An exposed tryptophan, a glycine-proline turn and a cluster of lysines pose a mixed chemical problem: nonpolar surface, backbone polar groups and positive charge all lie within one site. The site belongs to a TlpA disulfide reductase family protein from Flavobacterium, and the binder is an antibody Fv. All structures and binding effects here are computed, not measured.

Target sequence: MDLWATWCGPCKAEIPHMKKIEEDYHGKNIVFVSLSLDKAKDAQKWKDYVTKEQLKGIQLMADKDFGSDVAKNYDVNAIPRFLLFDTKGNIINADALRPSNPELRAQLDKLLKS

Starting antibody: VH: QVQLQESGPGLVKPSETLSLTCTVSGGSISSSDYYWGWIRQPPGKGLEWIGSIYGGEYTEYNPSLKSRVTISVDTSKNQFSLKMNSMTAADTAVYYCARIRQYVRIPGGPLYGYYFDYWGQGTLVTVSS VL: QSALTQPPSVSGAPGQRVAISCTGSSANISADESVHWYQQLPRTAPKLLIYGTNNRPSGVPDRFSGSQSGTSASLVITGLQPEDEADYFCQSSDEDTYALVFGTGTKVTVL

Here is the predicted structure of the unmutated complex.
């Protein structure tokens, strides 16, 4: 799960890397979810950005930006932030490696084998 | 302690390309916690943001300069660079490199921002015919 | 791109209070966009003075404070000292373009 916002330059820097991983892991037992922490007033900016950049995976917007349950439950005080869950929805790593880090693929491959 | 140092030519001819480099010491340019930017100041005038680079790849530029500016990172040298094409006398200024941080206020709700926590000493670039 | 407007100059005697305004559009200064402040002493690089509206980095005296309301921000210097004579710049982000925007600058003169 990718936590981001349209105002976040560093989050946008991860987008090309995220797209590449989503393409390479297509058809494997993994789901990619992007959760925007944009404010409700910026919902149209979020929708336009998702369309313009052709973002893939499940695209969601949080109900209360950094005040949302996901952000509070995992102590998300800054973005980008990546959450890694198992197939039962249990947290594996609440501060997972970024898509731009080449070691993330090795970690995903290991989890997919078990 | 992080330190930033600008380097490059102090004199550029009109219509030529300015090339500046910022060397980062006491920290890594590839750190995911920090971002990098260029700012300029014409003599006796205010500050103008030129552009920023986030995560080594994503760039934002001042709309008035965007057509002639490129910012890039060289992780092997722990440096980032500014190229500015088609220089004119109006581009004579002190050029600063700076480190950028993200601000997010918690728990009081989302005030967001990017700010420059460390600056280089600056380098004067004169454009002379 | 919207400019942040500051008064060109303010002055005060030692020990007095001075305030510097920074006014922008709702795209530059709002409940979502924080304002930052820089001090530039003569012939030196700017230095971070206030970040995130009202936070002081280590080494900045508590006589410097910031606030933000509506489309305006303010830097206040209490107990004005001769070494506070400098240029002061506000800075924010443009919510629509994501450009970083500096204020027009204010010269503080200590009488």
């Amino acid at each position: 799960m990718d936590l981001w916002a349209t105002w976040c330059g560093p989050c946008k820097a991860e987008i090309p890397h995220m797209k590449k991983i989503e393409e390479d892991y297509h058809g494997k037992n993994i789901v990619f979810v992007s959760l925007s922490l944009d404010k409700a007033k910026d919902a149209q900016k979020w929708k336009d950005y998702v369309t313009k950049e052709q973002l893939k995976g499940i695209q969601l917007m949080a109900d209360k930006d950094f005040g949302s349950d996901v952000a509070k439950n995992y102590d998300v005080n800054a973005i980008p932030r990546f959450l890694l869950f198992d197939t039962k929805g249990n947290i594996i790593n609440a501060d997972a490696l970024r898509p731009s880090n080449p070691e993330l693929r090795a970690q995903l491959d290991k989890l997919l084998k078990s | 302690q992080v330190q930033l140092q600008e380097s490059g030519p102090g004199l550029v001819k009109p219509s030529e390309t300015l090339s500046l480099t910022c060397t980062v010491s006491g920290g890594s340019i590839s750190s995911s916690d920090y971002y990098w930017g260029w700012i300029r100041q014409p003599p006796g005038k205010g500050l103008e943001w030129i552009g920023s680079i986030y995560g080594g790849e994503y760039t934002e530029y001042n709309p008035s300069l965007k057509s002639r500016v490129t910012i890039s990172v060289d992780t092997s040298k722990n440096q980032f660079s500014l190229k500015m094409n088609s220089m004119t006398a109006a581009d004579t200024a002190v050029y600063y490199c700076a480190r950028i941080r993200q601000y997010v206020r918690i728990p009081g709700g989302p005030l967001y921002g990017y700010y420059f926590d460390y600056w280089g000493q600056g380098t004067l670039v004169t454009v002379s015919s | 791109q919207s400019a942040l407007t500051q008064p060109p100059s303010v002055s005060g005697a030692p020990g007095q209070r001075v305030a510097i305004s920074c006014t922008g559009s709702s795209a530059n200064i709002s409940a979502d966009e924080s304002v930052h402040w820089y001090q530039q002493l003569p012939r030196t690089a700017p230095k971070l003075l206030i970040y995130g509206t009202n936070n002081r980095p280590s080494g900045v005296p508590d006589r410097f404070s910031g606030s933000q309301s509506g489309t305006s921000a303010s830097l206040v210097i209490t107990g004005l000292q001769p070494e506070d004579e400098a240029d002061y710049f506000c800075q924010s982000s443009d919510e629509d373009t994501y450009a970083l925007v500096f204020g027009t600058g204010t010269k503080v003169t200590v009488l």

Heavy and light chain residues carry the prefixes H: and L:, and target residues have none. Numbering is sequential along each chain. Each round modifies the baseline, the best design so far.

Round 1. H:S32 in CDR-H1 grazes R98. What does H:S32R do?

Prediction: The calculation strongly disfavors it. No reliable binding pose emerges, possibly because the new arginine and R98 repel each other.

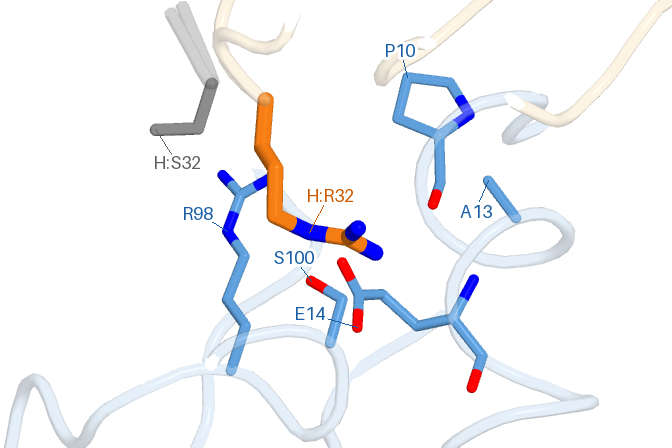
H:S32R is overlaid on the earlier pose near P10, A13 and R98, with the old side chain gray, the new one orange and target residues blue. In every panel, a dashed line is a polar contact in that particular model; the text counts only contacts that most of the models share.

Round 2. H:P110 in CDR-H3 has no consistent target contact. How does H:P110E fare?

Prediction: Predicted affinity decreases, and the antibody's placement becomes uncertain. Proline restricts the backbone, so removing it may loosen the loop.

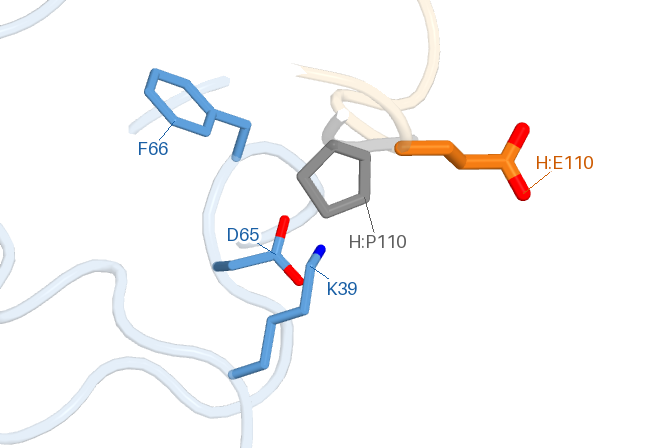
H:P110E is shown with K39, D65 and F66.

Round 3. H:Y54 in CDR-H2 rests against G9 and P10. What follows from H:Y54H?

Prediction: The substitution is predicted to destabilize the complex. With no dependable pose to inspect, a tentative explanation is that the smaller, more polar ring covers the turn poorly.

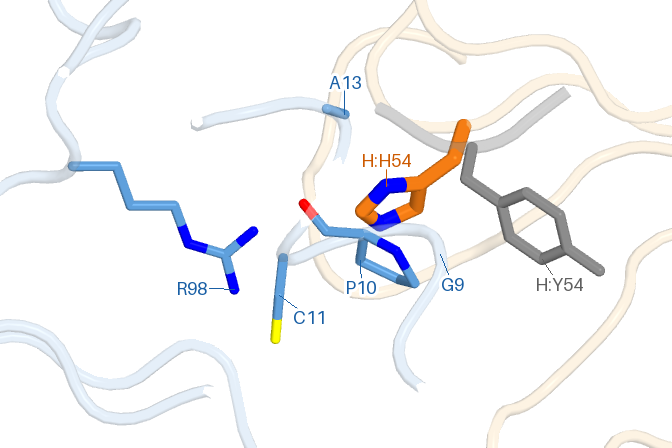
H:Y54H is overlaid on the earlier pose beside G9, P10 and A13.

Round 4. H:Y35 in CDR-H1 touches P10, and H:Y112 in CDR-H3 touches W7. What happens with H:Y35I and H:Y112W together?

Prediction: Predicted affinity increases, and both substitutions enter the baseline. Each new residue keeps its predecessor's partner. Elsewhere, R98 gains a hydrogen bond from H:S32 and a salt bridge from H:D33, while H:I106 meets F66. The larger indole may cover W7 better, but neither substitution is tested alone.

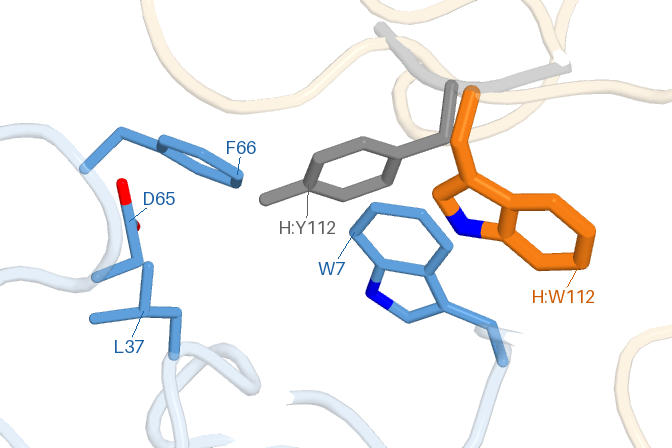
H:Y112W is shown with W7, L37, D65 and F66.

Round 5. H:I106 in CDR-H3 contacts F66 and N77. L:Y98 in CDR-L3 lies against T6 and W7 and hydrogen-bonds to T6. What comes of H:I106N plus L:Y98S?

Prediction: The pair is disfavored by the calculation. Asparagine only brushes F66, serine loses contact, and the pose shifts. H:Q102 reaches W7 and I79, but K45 loses bonds to L:E95 and L:D96. Reduced nonpolar contact at either position could be responsible.

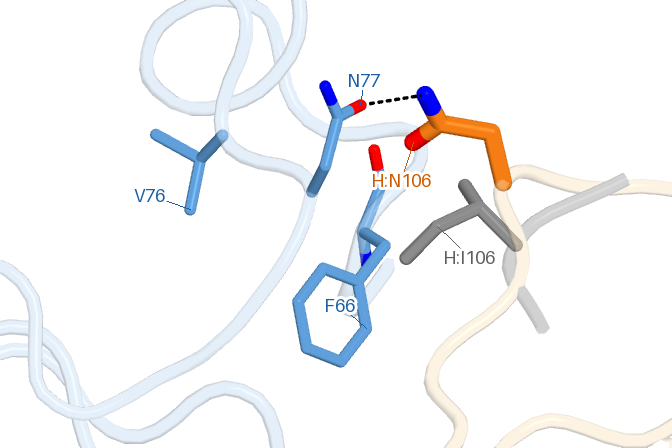
H:I106N is shown with F66, V76 and N77.

Round 6. H:S32 now hydrogen-bonds to R98. What is the effect of H:S32V?

Prediction: Predicted affinity is essentially unchanged, and the baseline keeps serine. Valine leans against R98, suggesting that packing can stand in for this hydrogen bond.

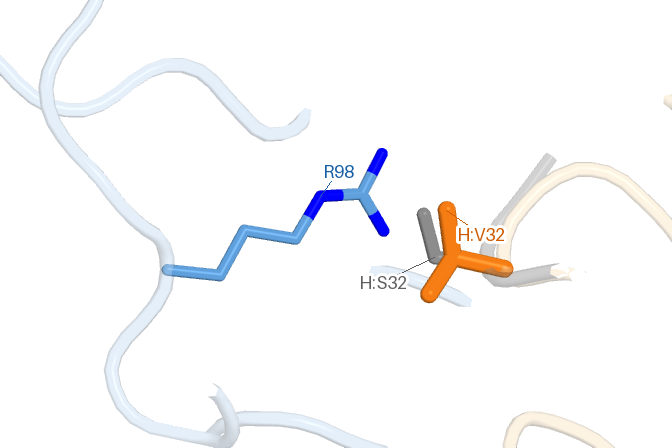
H:S32V is shown beside R98.

Round 7. H:I106 sits against F66 and N77. How does H:I106L compare?

Prediction: The calculation has no clear preference, so isoleucine stays. Leucine keeps both contacts, consistent with its similar size and nonpolar character.

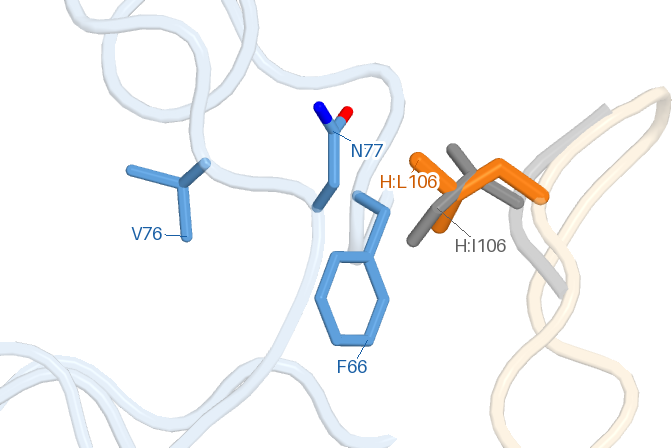
H:I106L is shown with F66, V76 and N77.

Round 8. H:Y54 covers G9 and P10. What does removing its hydroxyl through H:Y54F do?

Prediction: The complex is predicted to be about as stable, and tyrosine is retained. Phenylalanine still covers the turn, although the H:S32 bond to R98, the H:I35 contact with P10 and the H:Y58 contact with G9 lapse. Alongside the histidine result, this suggests that the six-membered ring matters more than the hydroxyl.

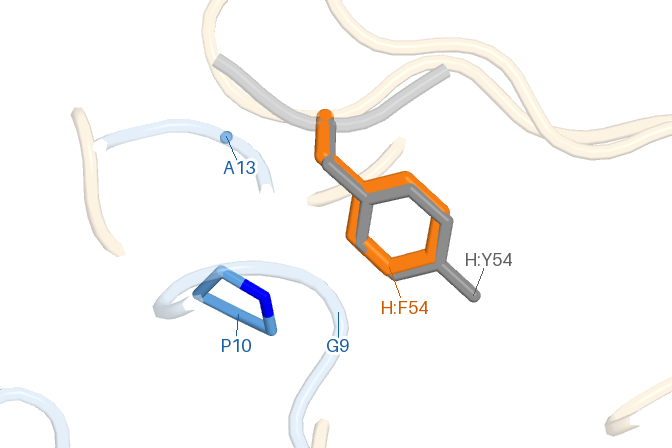
H:Y54F is shown with G9, P10 and A13.

Round 9. H:I106 touches F66 and N77, while H:Y114 in CDR-H3 hydrogen-bonds to the backbone of W7 and G9. How do H:I106L and H:Y114D fare together?

Prediction: Predicted affinity decreases sharply. Neither new residue holds a target contact, though L:E95 regains a salt bridge to K45. Because H:I106L alone is neutral on this baseline, the likely cause is aspartate, which is short and charged and lacks tyrosine's ring.

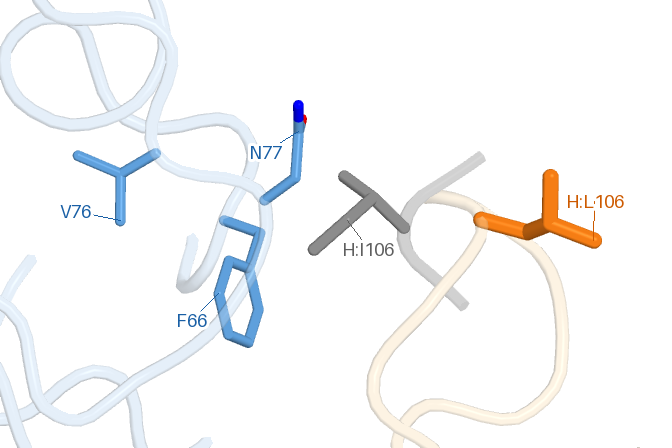
H:I106L, one of the paired substitutions, is shown with F66, V76 and N77.

Round 10. H:Y114 bonds to the W7 and G9 backbone. What does H:Y114G do alone?

Prediction: It is predicted to destabilize the complex greatly, and no convincing pose is found. Glycine removes the bonding side chain and may also make the loop more flexible.

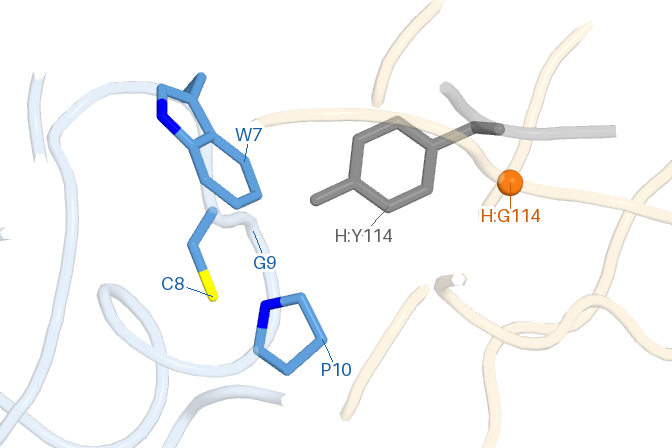
H:Y114G is shown with W7, C8, G9 and P10.

Round 11. In this baseline, H:P110 contacts K39, D65 and F66. What results from H:P110D?

Prediction: The calculation disfavors it. A backbone hydrogen bond to K39 replaces the packing. Both acidic replacements may suffer from lost proline rigidity or from repulsion by D65.

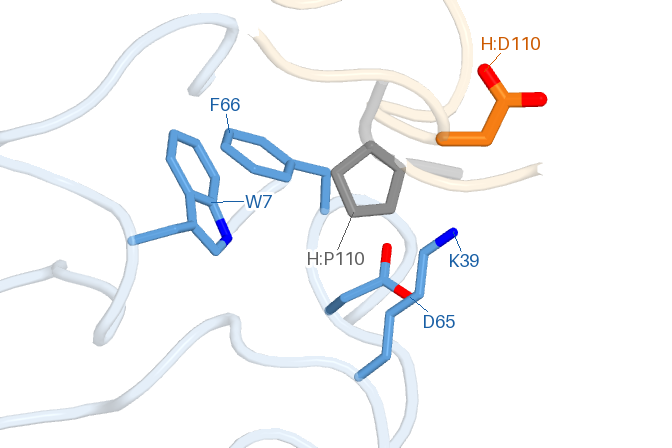
H:P110D is shown with W7, K39, D65 and F66.

Round 12. H:P107 in CDR-H3 makes no lasting target contact. How does H:P107H fare?

Prediction: It is favored by the calculation and joins the baseline. Histidine also makes no lasting contact, but H:L111 now meets W7 and F66, and L:E95 forms a salt bridge with K45. The H:S32 bond to R98 and the H:P110 contact with K39 disappear. The benefit is probably indirect, through a change in loop shape.

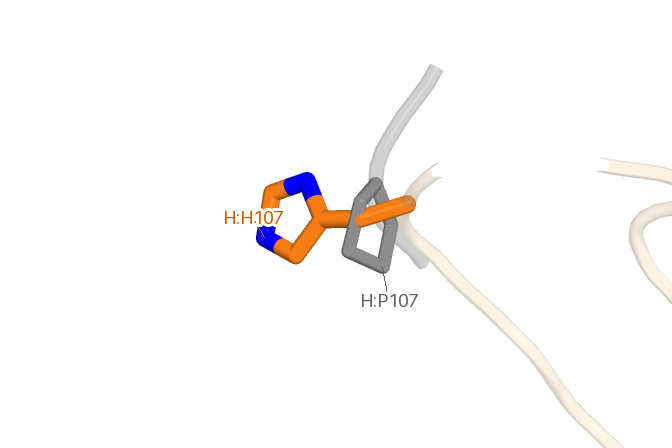
H:P107H is shown, with no target residue near enough to draw.

Round 13. H:Y114 bonds to the W7 and G9 backbone and touches P10. L:D96 in CDR-L3 forms a salt bridge with K45. What do H:Y114W and L:D96E do together?

Prediction: Predicted affinity decreases greatly. Tryptophan lies against W7 and P10 without the backbone bonds, and glutamate loses K45. H:V104 and H:L111 leave W7, while new contacts form at R98 and A78. Both larger side chains may spoil a precise polar geometry, but their effects cannot be separated.

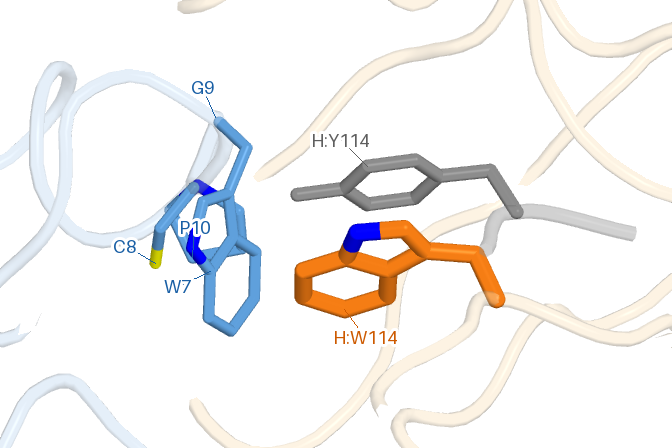
H:Y114W is shown with W7, C8, G9 and P10.

Round 14. L:T53 in CDR-L2 has no persistent target partner. What does L:T53N do?

Prediction: It is predicted to destabilize the complex. Asparagine has no partner either, and the like charges of L:D32 and D42 move apart. These contacts do not explain the result.

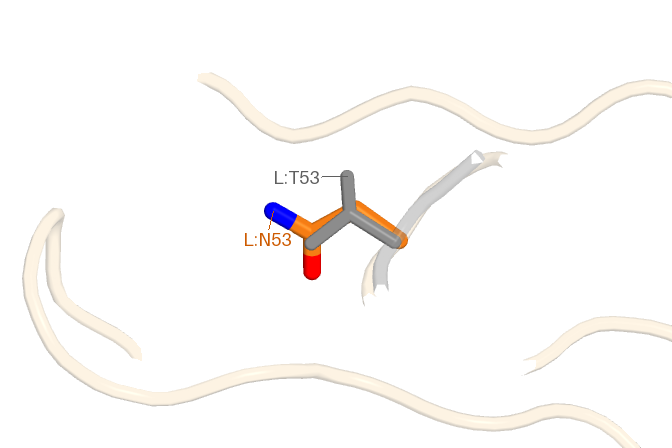
L:T53N is shown, with no target residue within drawing range.

Round 15. H:I106 still contacts F66 and N77. How does H:I106L fare with H:H107 next to it?

Prediction: This time the calculation disfavors it. Leucine keeps both partners, so the contacts give no explanation. The altered loop may be more sensitive to side-chain branching than in round 7.

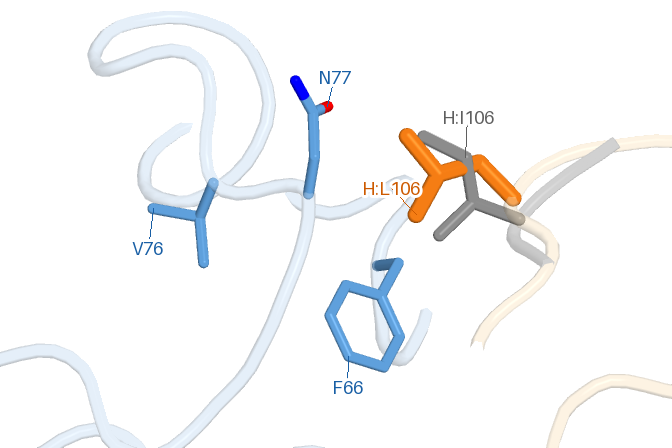
H:I106L is shown beside F66, V76 and N77.

Round 16. H:I35 makes only glancing contact with P10. What follows from H:I35G?

Prediction: Predicted affinity decreases. Glycine loses P10, and although H:S32 engages R98, H:I106 leaves F66, H:L111 leaves W7, and H:Y114 loses its bond to W7. A bulky residue here may help support CDR-H3.

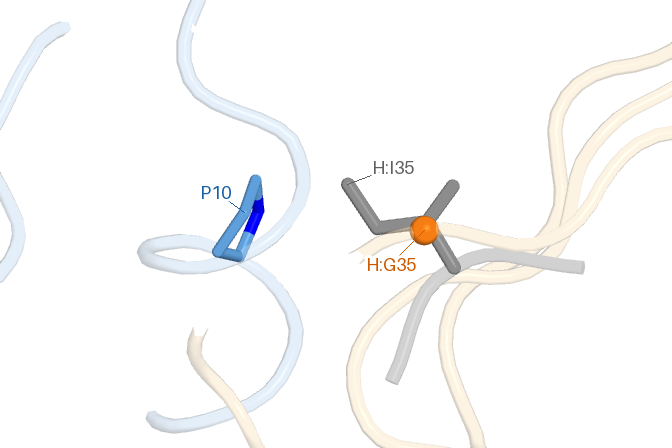
H:I35G is shown beside P10.

Round 17. H:E57 in CDR-H2 hydrogen-bonds to target H17. H:Y114 touches P10 and bonds to the W7 and G9 backbone. What comes of H:E57N plus H:Y114D?

Prediction: The pair is disfavored by the calculation. Both positions lose their target contacts, while H:L111 reaches K39. Earlier rounds point to the loss of tyrosine, but the share due to H:E57N is unknown.

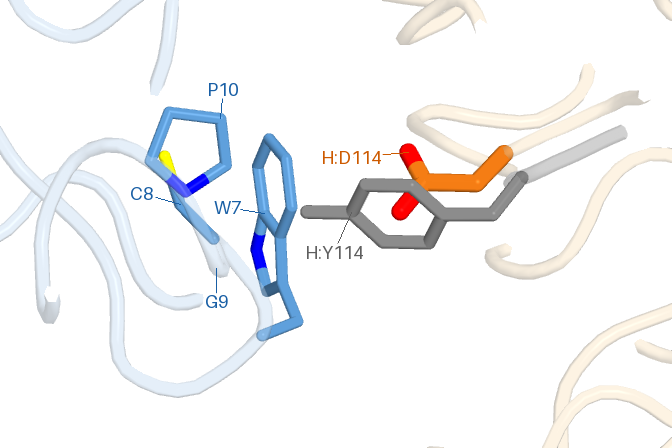
H:Y114D is shown with W7, C8, G9 and P10.

The best design is the round 12 baseline, carrying H:Y35I, H:P107H and H:Y112W. The calculation strongly favors it over the start, with moderate confidence in the modelled interface.

Final antibody: VH: QVQLQESGPGLVKPSETLSLTCTVSGGSISSSDYIWGWIRQPPGKGLEWIGSIYGGEYTEYNPSLKSRVTISVDTSKNQFSLKMNSMTAADTAVYYCARIRQYVRIHGGPLWGYYFDYWGQGTLVTVSS VL: QSALTQPPSVSGAPGQRVAISCTGSSANISADESVHWYQQLPRTAPKLLIYGTNNRPSGVPDRFSGSQSGTSASLVITGLQPEDEADYFCQSSDEDTYALVFGTGTKVTVL

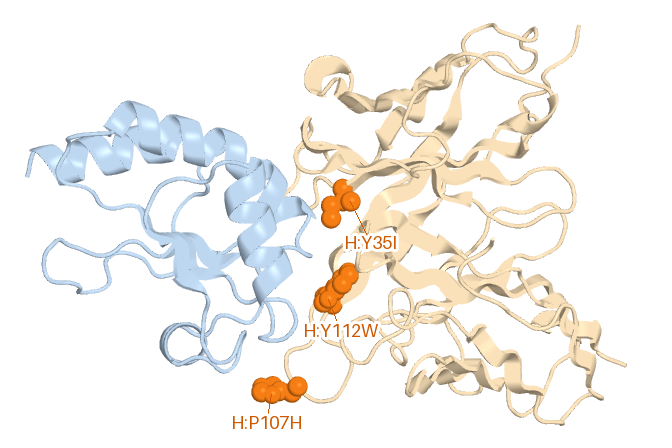
The final complex shows the target in pale blue, the antibody in pale orange and the substituted side chains as orange spheres.

For this target, the predictions favor aromatic and nonpolar side chains around W7, G9, P10 and F66. The clearest preference is tyrosine at H:114, which touches P10 and bonds to the target backbone; every design replacing it is disfavored. H:54 accepts tyrosine or phenylalanine against the turn. H:W112 on W7 is favored together with H:I35, and isoleucine is the safest choice at H:106 beside F66. Histidine at H:107 appears to help indirectly, bringing H:L111 against W7 and F66.

Around this core, the favored model keeps L:Y98 on T6 and W7 and meets the lysines with acids: H:E60 at K12, and L:D32, L:E95 and L:D96 across K39, K41 and K45. None of these is tested alone. The predictions argue against arginine at H:32, glycine at H:35, histidine at H:54, acids at H:110 and asparagine at L:53. Even a conservative substitution deserves rechecking once a neighboring residue changes.